# A nanobody against a plant glycosyltransferase

An arginine on one of the target's helices stood out at this site: the starting nanobody met its charge with an aspartate and flanked it with a tyrosine and a leucine. The target was a UDP-glycosyltransferase 83A1-like protein from Poales, possibly just one domain of it. All structures and binding effects described here were calculated, not measured.

Target: MAAPHVLALPFPAQGHVIPLMQLSHRLVEHGVEVTFVNTEANHALELDAMPADGAGRPPLDGIHLVGVPDGLADGDDRKDIGKLVDALPRHMPGCLEELVRRVEASGGTKISWLIADQGMGWAFEVANKLGIRAACF

Starting nanobody: QVQLVESGGGLVQAGGSLRLSCAASGFTLDYLLMYWYRQAPGKEREWVAAINLLFGTTEYADSVKGRFTISRDNAKNTVYLQMNSLKPEDTAVYYCYVYDRRSYWGQGTQVTVSA

This is the structural model for those sequences.
Amino acid sequence: MAAPHVLALPFPAQGHVIPLMQLSHRLVEHGVEVTFVNTEANHALELDAMPADGAGRPPLDGIHLVGVPDGLADGDDRKDIGKLVDALPRHMPGCLEELVRRVEASGGTKISWLIADQGMGWAFEVANKLGIRAACF
Amino acid sequence: QVQLVESGGGLVQAGGSLRLSCAASGFTLDYLLMYWYRQAPGKEREWVAAINLLFGTTEYADSVKGRFTISRDNAKNTVYLQMNSLKPEDTAVYYCYVYDRRSYWGQGTQVTVSA
């Protein structure tokens, strides 16, 4: 019986990423394969925030960490929630669809679930289009 | 098992060019981000450039913008760093880096830029 592969999609703002990462880590502990989607900007920040060697456990251990463009220009303030809410539904759906297709083409376990932050409600339409089950987080 | 192997380093005069390569093996995932870092003697390792292997998006540290270009050849599972207009302060060991379930670093390639 093959373990499921979950796509985890946080809202990419402070306070939203860590709780879903913690859930994702617990899913990995139970044999669930997880691909965790950051924006490209947050991908770099997550790597910089990793604990120093020997001091702590990496929160990303066992997780496929990927980056997707957020649709904002260089220099745009990523702390501006209004700009994020405006840009994400315009730009990220196509990127997310392409990511899922590339994972499927890689020959690994097919993504069968989306777990998305409630602030990423547009993603449920993407999941429906791709035939992927979805859960709100 | 993922392996990253850098090559293309060497000695070059200021104003010259080098092209570094980072070949990945055991790694068929062309949807990850890959980074170049460098470390000069006695200094902390610093980020240089990044590329999104799926979308082709690139980003550069301010100290190298306009001089360095990161690129990919997905068919060869290889990422390149073209370094133009080299300066003595670019002297360092250059590393490629990827994160997928854990960190993977290459062993590095030495770049030395003489005045």
């Amino acid at each position: 019986m093959a373990a499921p592969h979950v796509l985890a999609l946080p809202f990419p703002a402070q306070g939203h990423v860590i709780p879903l990462m913690q859930l994702s880590h617990r899913l990995v502990e139970h044999g669930v394969e997880v691909t965790f989607v950051n924006t490209e900007a947050n991908h770099a920040l997550e790597l910089d925030a990793m604990p120093a060697d020997g001091a702590g456990r990496p929160p990303l251990d066992g997780i496929h960490l990927v980056g997707v463009p957020d649709g904002l220009a260089d220099g745009d303030d990523r702390k501006d929630i209004g700009k994020l809410v405006d840009a994400l539904p315009r730009h990220m759906p196509g990127c997310l669809e392409e990511l899922v297709r590339r994972v499927e083409a890689s020959g690994g376990t097919k993504i069968s679930w989306l777990i998305a932050d409630q602030g990423m409600g547009w993603a449920f339409e993407v999941a429906n289009k791709l035939g992927i089950r979805a859960a709100c987080f | 098992q993922v392996q990253l192997v850098e090559s293309g380093g060497g000695l070059v005069q200021a104003g010259g060019s080098l092209r570094l390569s980072c070949a990945a093996s055991g790694f068929t995932l062309d949807y990850l981000l890959m980074y170049w870092y460098r470390q000069a003697p006695g200094k902390e390792r610093e980020w240089v450039a990044a590329i999104n292997l799926l979308f082709g998006t690139t980003e550069y540290a301010d100290s190298v913008k306009g001089r360095f270009t990161i690129s990919r050849d997905n068919a060869k599972n290889t990422v390149y760093l073209q370094m133009n207009s080299l300066k003595p302060e670019d002297t360092a060991v250059y590393y490629c880096y990827v994160y997928d379930r854990r960190s993977y670093w290459g062993q590095g390639t030495q770049v030395t830029v003489s005045a």

Numbering runs sequentially along each chain, without an antibody scheme. Changes always refer to the binder, and each mutant was built from and compared with the baseline, the best design so far.

## The helix face and the CDR3 contacts

The first mutant was Y31L/Y97M. Y31, in CDR1, lay against target V66, L99, R102 and V103, while Y97, in CDR3, touched target L47. The predicted effect was strongly negative. Methionine still reached L47, but leucine held no lasting contact, suggesting that it could not span the patch the ring had covered. Binder W47 gained target A44, and binder Y99 lost target L47.

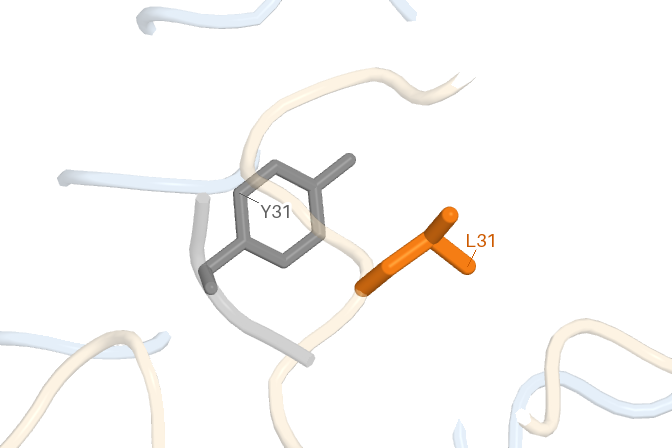
Y31L, with the old binder laid onto the new pose and no target residue near enough to draw; close-ups show old side chains in gray, new ones in orange and target residues in blue. Each close-up shows one of several predicted models, with close polar atoms joined by dashes; the text counts only contacts that most of the models share.

Y99V/R101Y altered CDR3. Y99 had rested on target L47, M50, L60 and L65 and hydrogen-bonded to the L60 backbone; R101 had paired backbones with target G62 and I63 and touched H64. The calculation heavily disfavored the mutant and could not place it reliably. Valine's short, nonpolar side chain may have contributed.

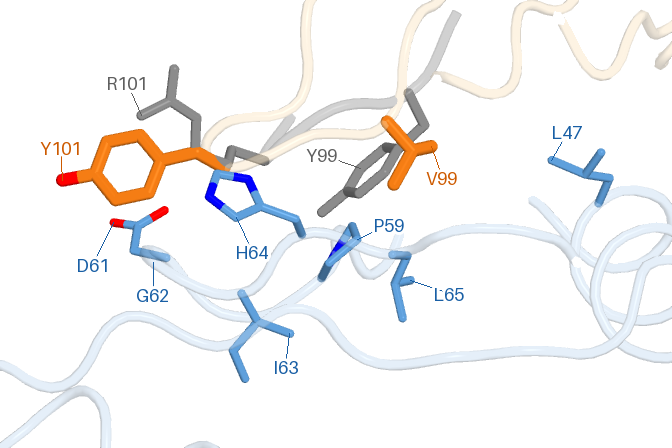
Y99V/R101Y near target L47, G62, I63, H64 and L65.

Y31I/Y97I put isoleucine in place of the tyrosines on the target's helix face and on target L47. It ranked far worse in the calculation, with no dependable binding mode. Hydrophobicity alone apparently did not replace the flat rings at one or both positions.

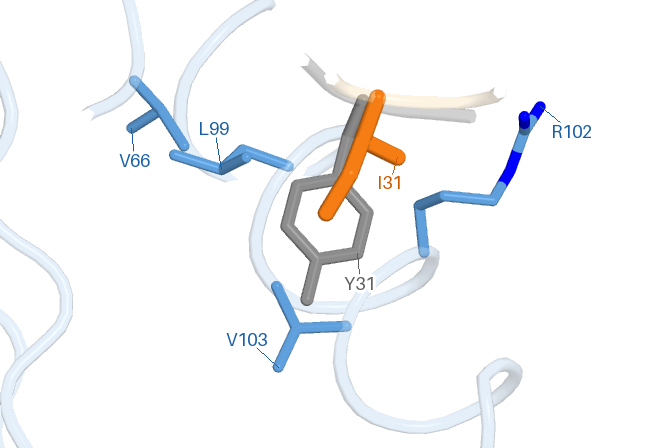
Y31I beside target V66, L99, R102 and V103.

D30E/D100Y lengthened the CDR1 acid that formed a salt bridge with target R102 and replaced the CDR3 acid that hydrogen-bonded to target H64. The modelled interface deteriorated sharply, and the docking became uncertain. Since glutamate kept the charge, the bulky tyrosine is a plausible but unproven cause.

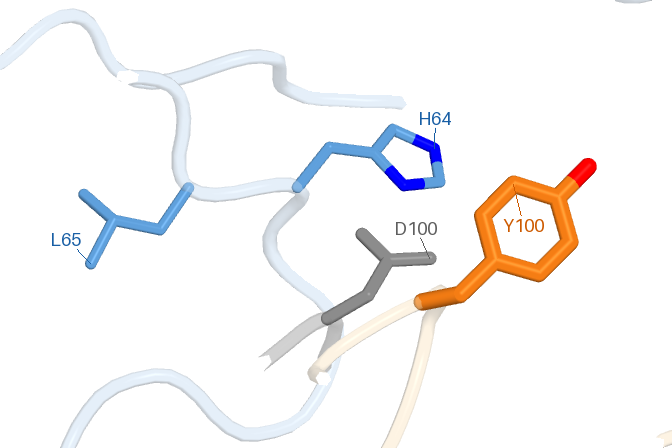
D100Y with target H64 and L65.

Y31Q/Y99W changed the tyrosines covering target V66 and L99 on one side and target L47 and L60 on the other. The predicted effect was very negative, and no trustworthy arrangement emerged. Glutamine offers little nonpolar surface, and tryptophan may have been too large.

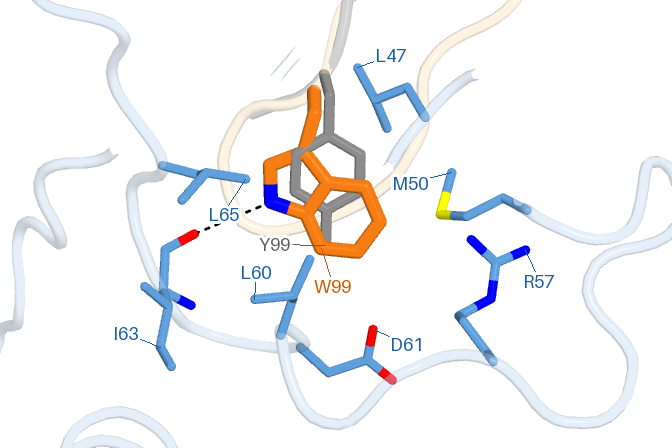
Y99W among target L47, M50, L60, I63 and L65.

D30G/F55W removed the acid paired with target R102 and enlarged the CDR2 ring lying on target V68, P69, C95 and E98. The calculation strongly disfavored it. Glycine hydrogen-bonded to R102 through its backbone, and tryptophan missed V68. Binder Y97 and Y99 both left target L47, although binder W47 reached it, hinting that the whole nanobody had shifted.

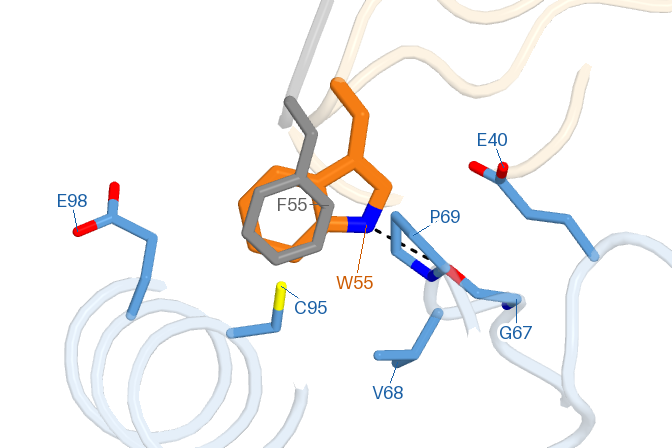
F55W near target V68, P69, C95 and E98.

## The strand edge and the neighboring helix

L53M/Y99H combined a CDR2 position that made no consistent contact with the tyrosine resting on target L47, M50, L60 and L65. The modelled interface improved, and this mutant became the baseline. M53 remained out of contact. H99 gave up most of the tyrosine's packing but still touched L60, and hydrogen-bonded to the backbones of both L60 and I63. A compact polar ring probably suited these exposed backbone groups, though the two changes were not separated.

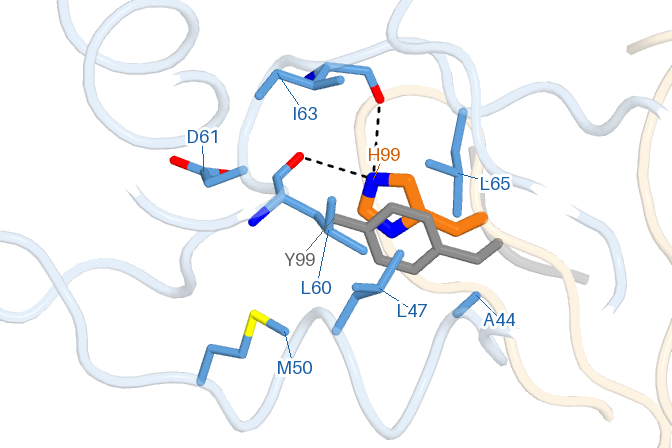
Y99H beside target L47, M50, L60, I63 and L65.

Y31T/L54I replaced Y31 on the helix face and its CDR2 neighbor L54, which touched target E98, L99 and R102. It ranked worse in the calculation. Threonine reached only target R102 and V103, and isoleucine lost E98. Both side chains branch close to the backbone and probably covered the helix less fully.

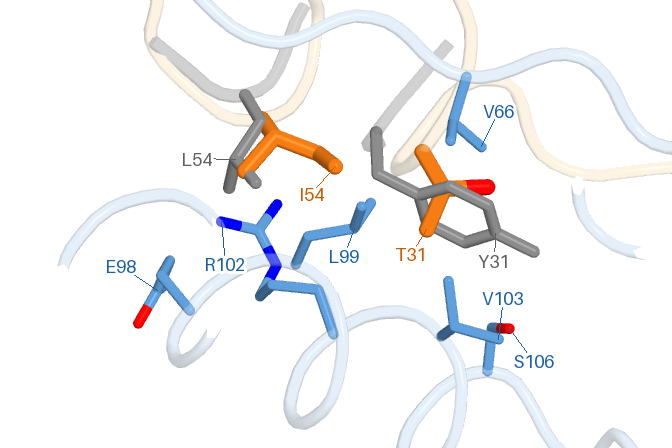
Y31T/L54I against target V66, E98, L99, R102 and V103.

Y31K/T57K placed lysines at the helix-binding tyrosine and at the CDR2 threonine that hydrogen-bonded to target E40. The predicted effect was negative. K31 touched only target V103, while K57 leaned on E40 and formed a salt bridge with target D74. Binder D30 also recovered its bridge to target R102, which had faded in this baseline. The ion pairs apparently did not repay the lost packing and hydrogen bond.

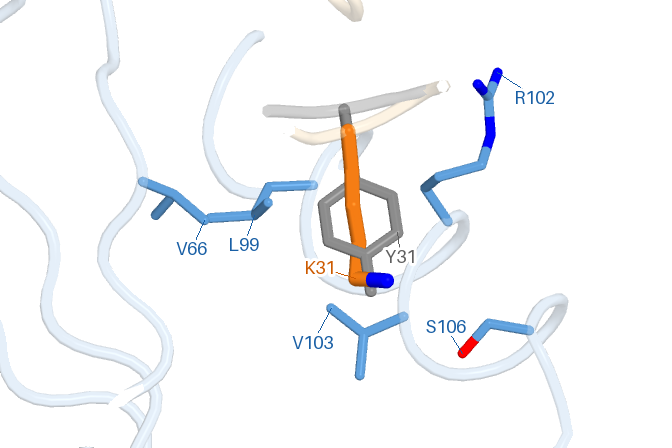
Y31K with target V66, L99, R102, V103 and S106.

H99Y/R101N restored tyrosine where histidine bonded to the backbones of target L60 and I63, and shortened the arginine lying along target G62 and H64. The calculation disfavored the pair. Tyrosine regained target L47, M50 and L65 but lacked the histidine's hydrogen bonds. Asparagine still bonded to G62 and I63 without packing against them or H64. The result fits a preference for histidine, although arginine's loss may also have mattered.

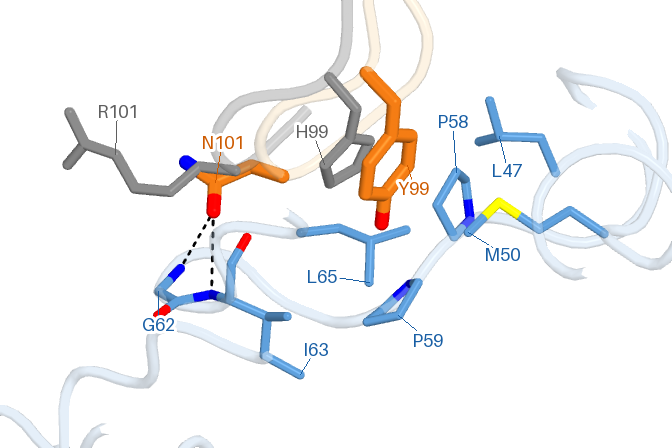
H99Y/R101N near target L47, M50, G62, I63 and L65.

E59N/H99L replaced a CDR2 glutamate hydrogen-bonded to target H43, together with the histidine at target L60 and I63. The modelled interface deteriorated greatly. N59 only grazed target E40 and A41. The new leucine paired backbones with target L65 and lay against it, and binder R101 found target E33. CDR3 seemed to have slipped, perhaps because a leucine side chain cannot form hydrogen bonds.

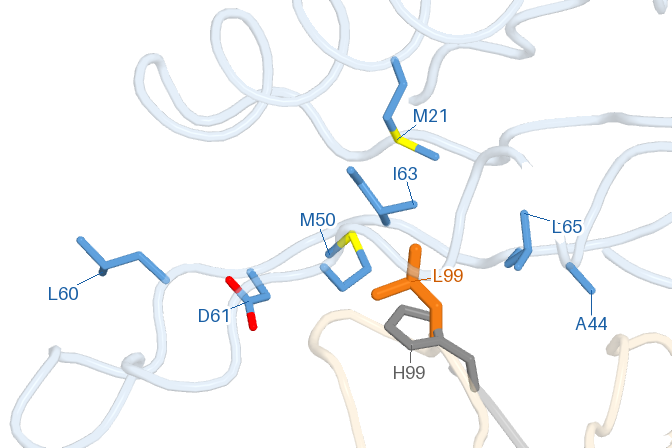
H99L among target M50, L60, I63 and L65.

Y31R/D100S exchanged the ring beside target R102 and the acid bonded to target H64. The mutant ranked far worse, and its computed placement was unreliable. Repulsion between the new arginine and R102 is one possibility; serine's shorter reach is another.

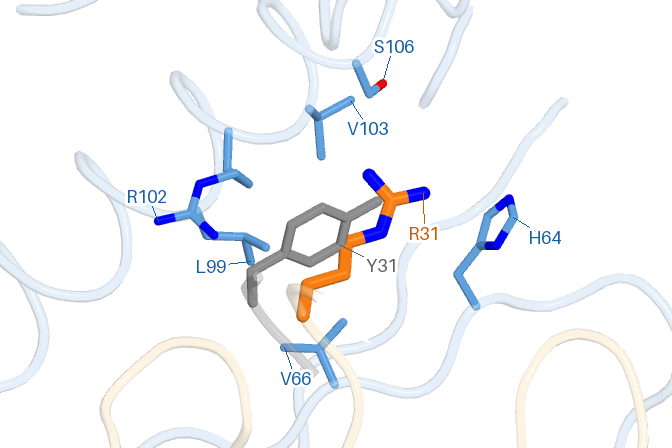
Y31R near target V66, L99, R102 and V103.

D30K/Y31N changed adjacent CDR1 residues: D30, which only brushed target R102 in this baseline, and Y31 on the nonpolar patch beside it. The predicted effect was negative. Lysine found no stable partner. Asparagine touched R102 and hydrogen-bonded to its backbone and to target S106, but left target V66, L99 and V103 uncovered, probably a poor exchange.

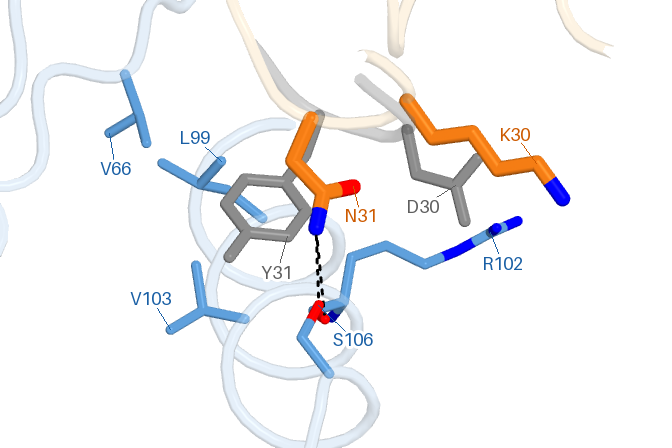
Y31N with target V66, L99, R102, V103 and S106.

## The central loops and their surroundings

N52D/L54R introduced charges into CDR2. N52 had hydrogen-bonded to target E40 and the G67 backbone, and L54 had lain on target E98, L99 and R102. The calculation strongly disfavored the mutant and settled on no credible complex. Aspartate cannot donate hydrogen bonds as an amide does, and each new charge would probably have faced a like one, at E40 or R102.

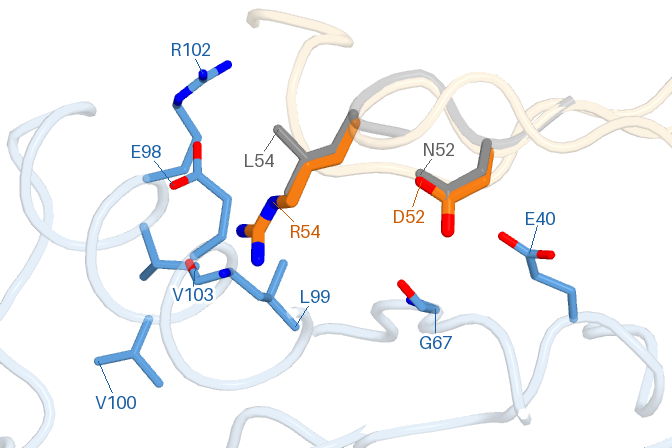
N52D/L54R, laid onto the earlier design's pose, with target E40, G67, E98, L99 and R102.

H99Y/R101G again replaced the histidine at target L60 and I63, this time also deleting the side chain that touched target G62 and H64. The modelled interface deteriorated severely. Tyrosine bonded to the backbones of target L60 and D61, and glycine kept the backbone pairing with G62 and I63. This mutant differed from H99Y/R101N only at binder position 101, so its larger penalty pointed to glycine, possibly through greater loop flexibility.

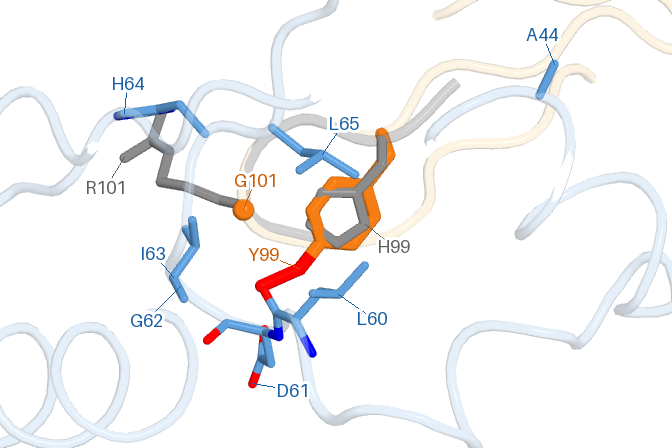
H99Y/R101G beside target L60, D61, G62, I63 and H64.

Y35M/L54S replaced a CDR1 tyrosine that touched target H43 and A44 and bonded to the A44 backbone, along with the leucine on the helix. It ranked far worse in the calculation. Methionine touched target H43 and L47 without a hydrogen bond, serine scarcely reached target R102, and binder Y31 lost target L99. Thinner packing on the helix and the missing hydroxyl could both have contributed.

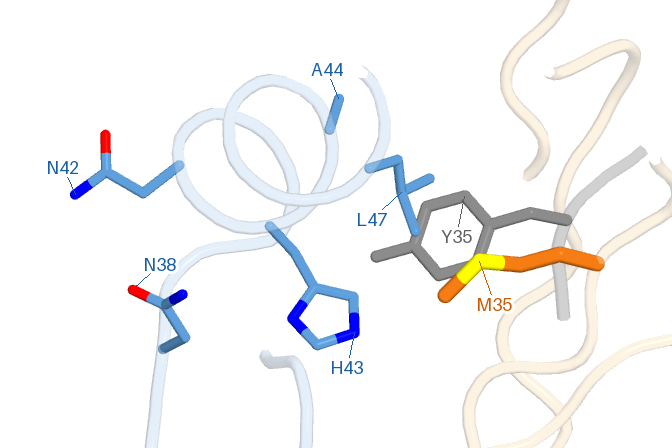
Y35M near target H43, A44 and L47.

L33K/S103D changed a CDR1 leucine touching target G67 and a CDR3 serine that just grazed target D48. The predicted effect was positive, and the mutant became the baseline. K33 formed a salt bridge with target E46, and D103 formed one with target R57. Binder Y35 moved from target H43 to hydrogen-bond with E46, and framework Y37 bonded to the target L47 backbone. Complementary charges probably helped at little cost in packing, though neither change was tested alone.

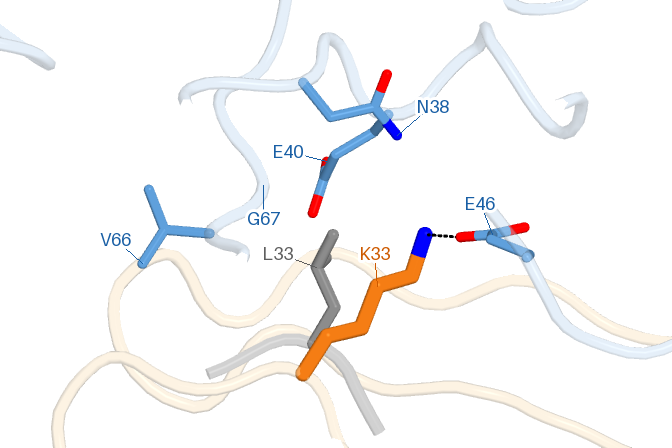
L33K with target N38, E40, E46, V66 and G67.

N52D/T57R replaced the two CDR2 residues that hydrogen-bonded to target E40. The calculation heavily disfavored it, and the nanobody adopted a different pose. D52 bonded to target H64, while the new arginine bonded to target H43 and formed a salt bridge with target D48. As with N52D/L54R, an acid facing E40 may have made the original arrangement untenable.

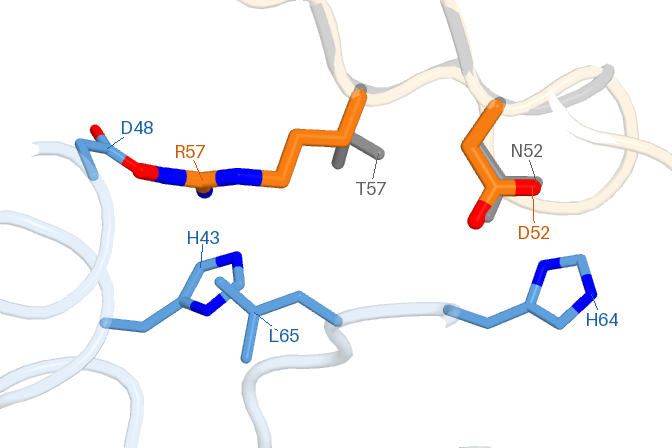
N52D/T57R with target H43, D48, H64 and L65, the old binder laid onto the new pose.

## What the target wants from a binder

The best design carried L33K/L53M/Y99H/S103D. It ranked far better than the start in the calculation, and its interface was predicted with confidence.

Final nanobody: QVQLVESGGGLVQAGGSLRLSCAASGFTLDYLKMYWYRQAPGKEREWVAAINMLFGTTEYADSVKGRFTISRDNAKNTVYLQMNSLKPEDTAVYYCYVHDRRDYWGQGTQVTVSA

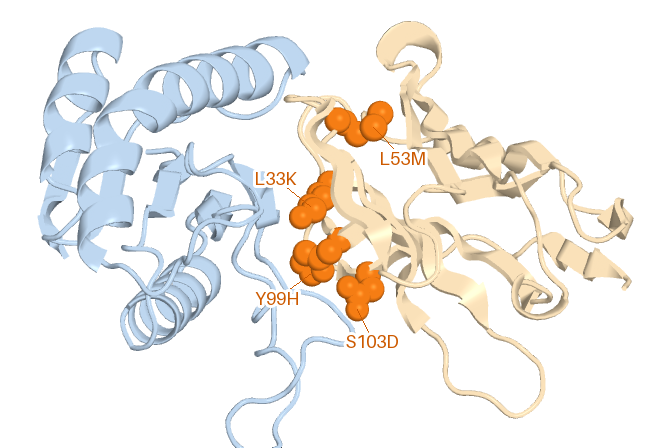
The whole final complex, with the target pale blue, the binder pale orange and side chains that differ from the start as orange spheres.

Because changes came in pairs, most single-position preferences remain inferences. On the helix face, the predictions favor broad nonpolar coverage: binder Y31 over target V66, L99, R102 and V103, binder L54 beside it, and binder F55 on target V68, P69 and C95. Every mutant lacking Y31 ranked worse.

Along the strand edge, they favor a compact hydrogen-bonding ring, binder H99, at the backbones of target L60 and I63. Binder D100 bonds to target H64, and binder R101 adds backbone pairing and packing.

Around the loops, they favor neutral hydrogen-bond donors, binder N52 and T57, at target E40; binder K33 and Y35 at target E46; an acid, binder D103, at target R57; and aromatic rings such as binder Y97 against target L47.

The predictions argue against an acid facing target E40, positive charges beside target R102, glycine at binder position 101, and trading broad packing on the helix for scattered polar contacts.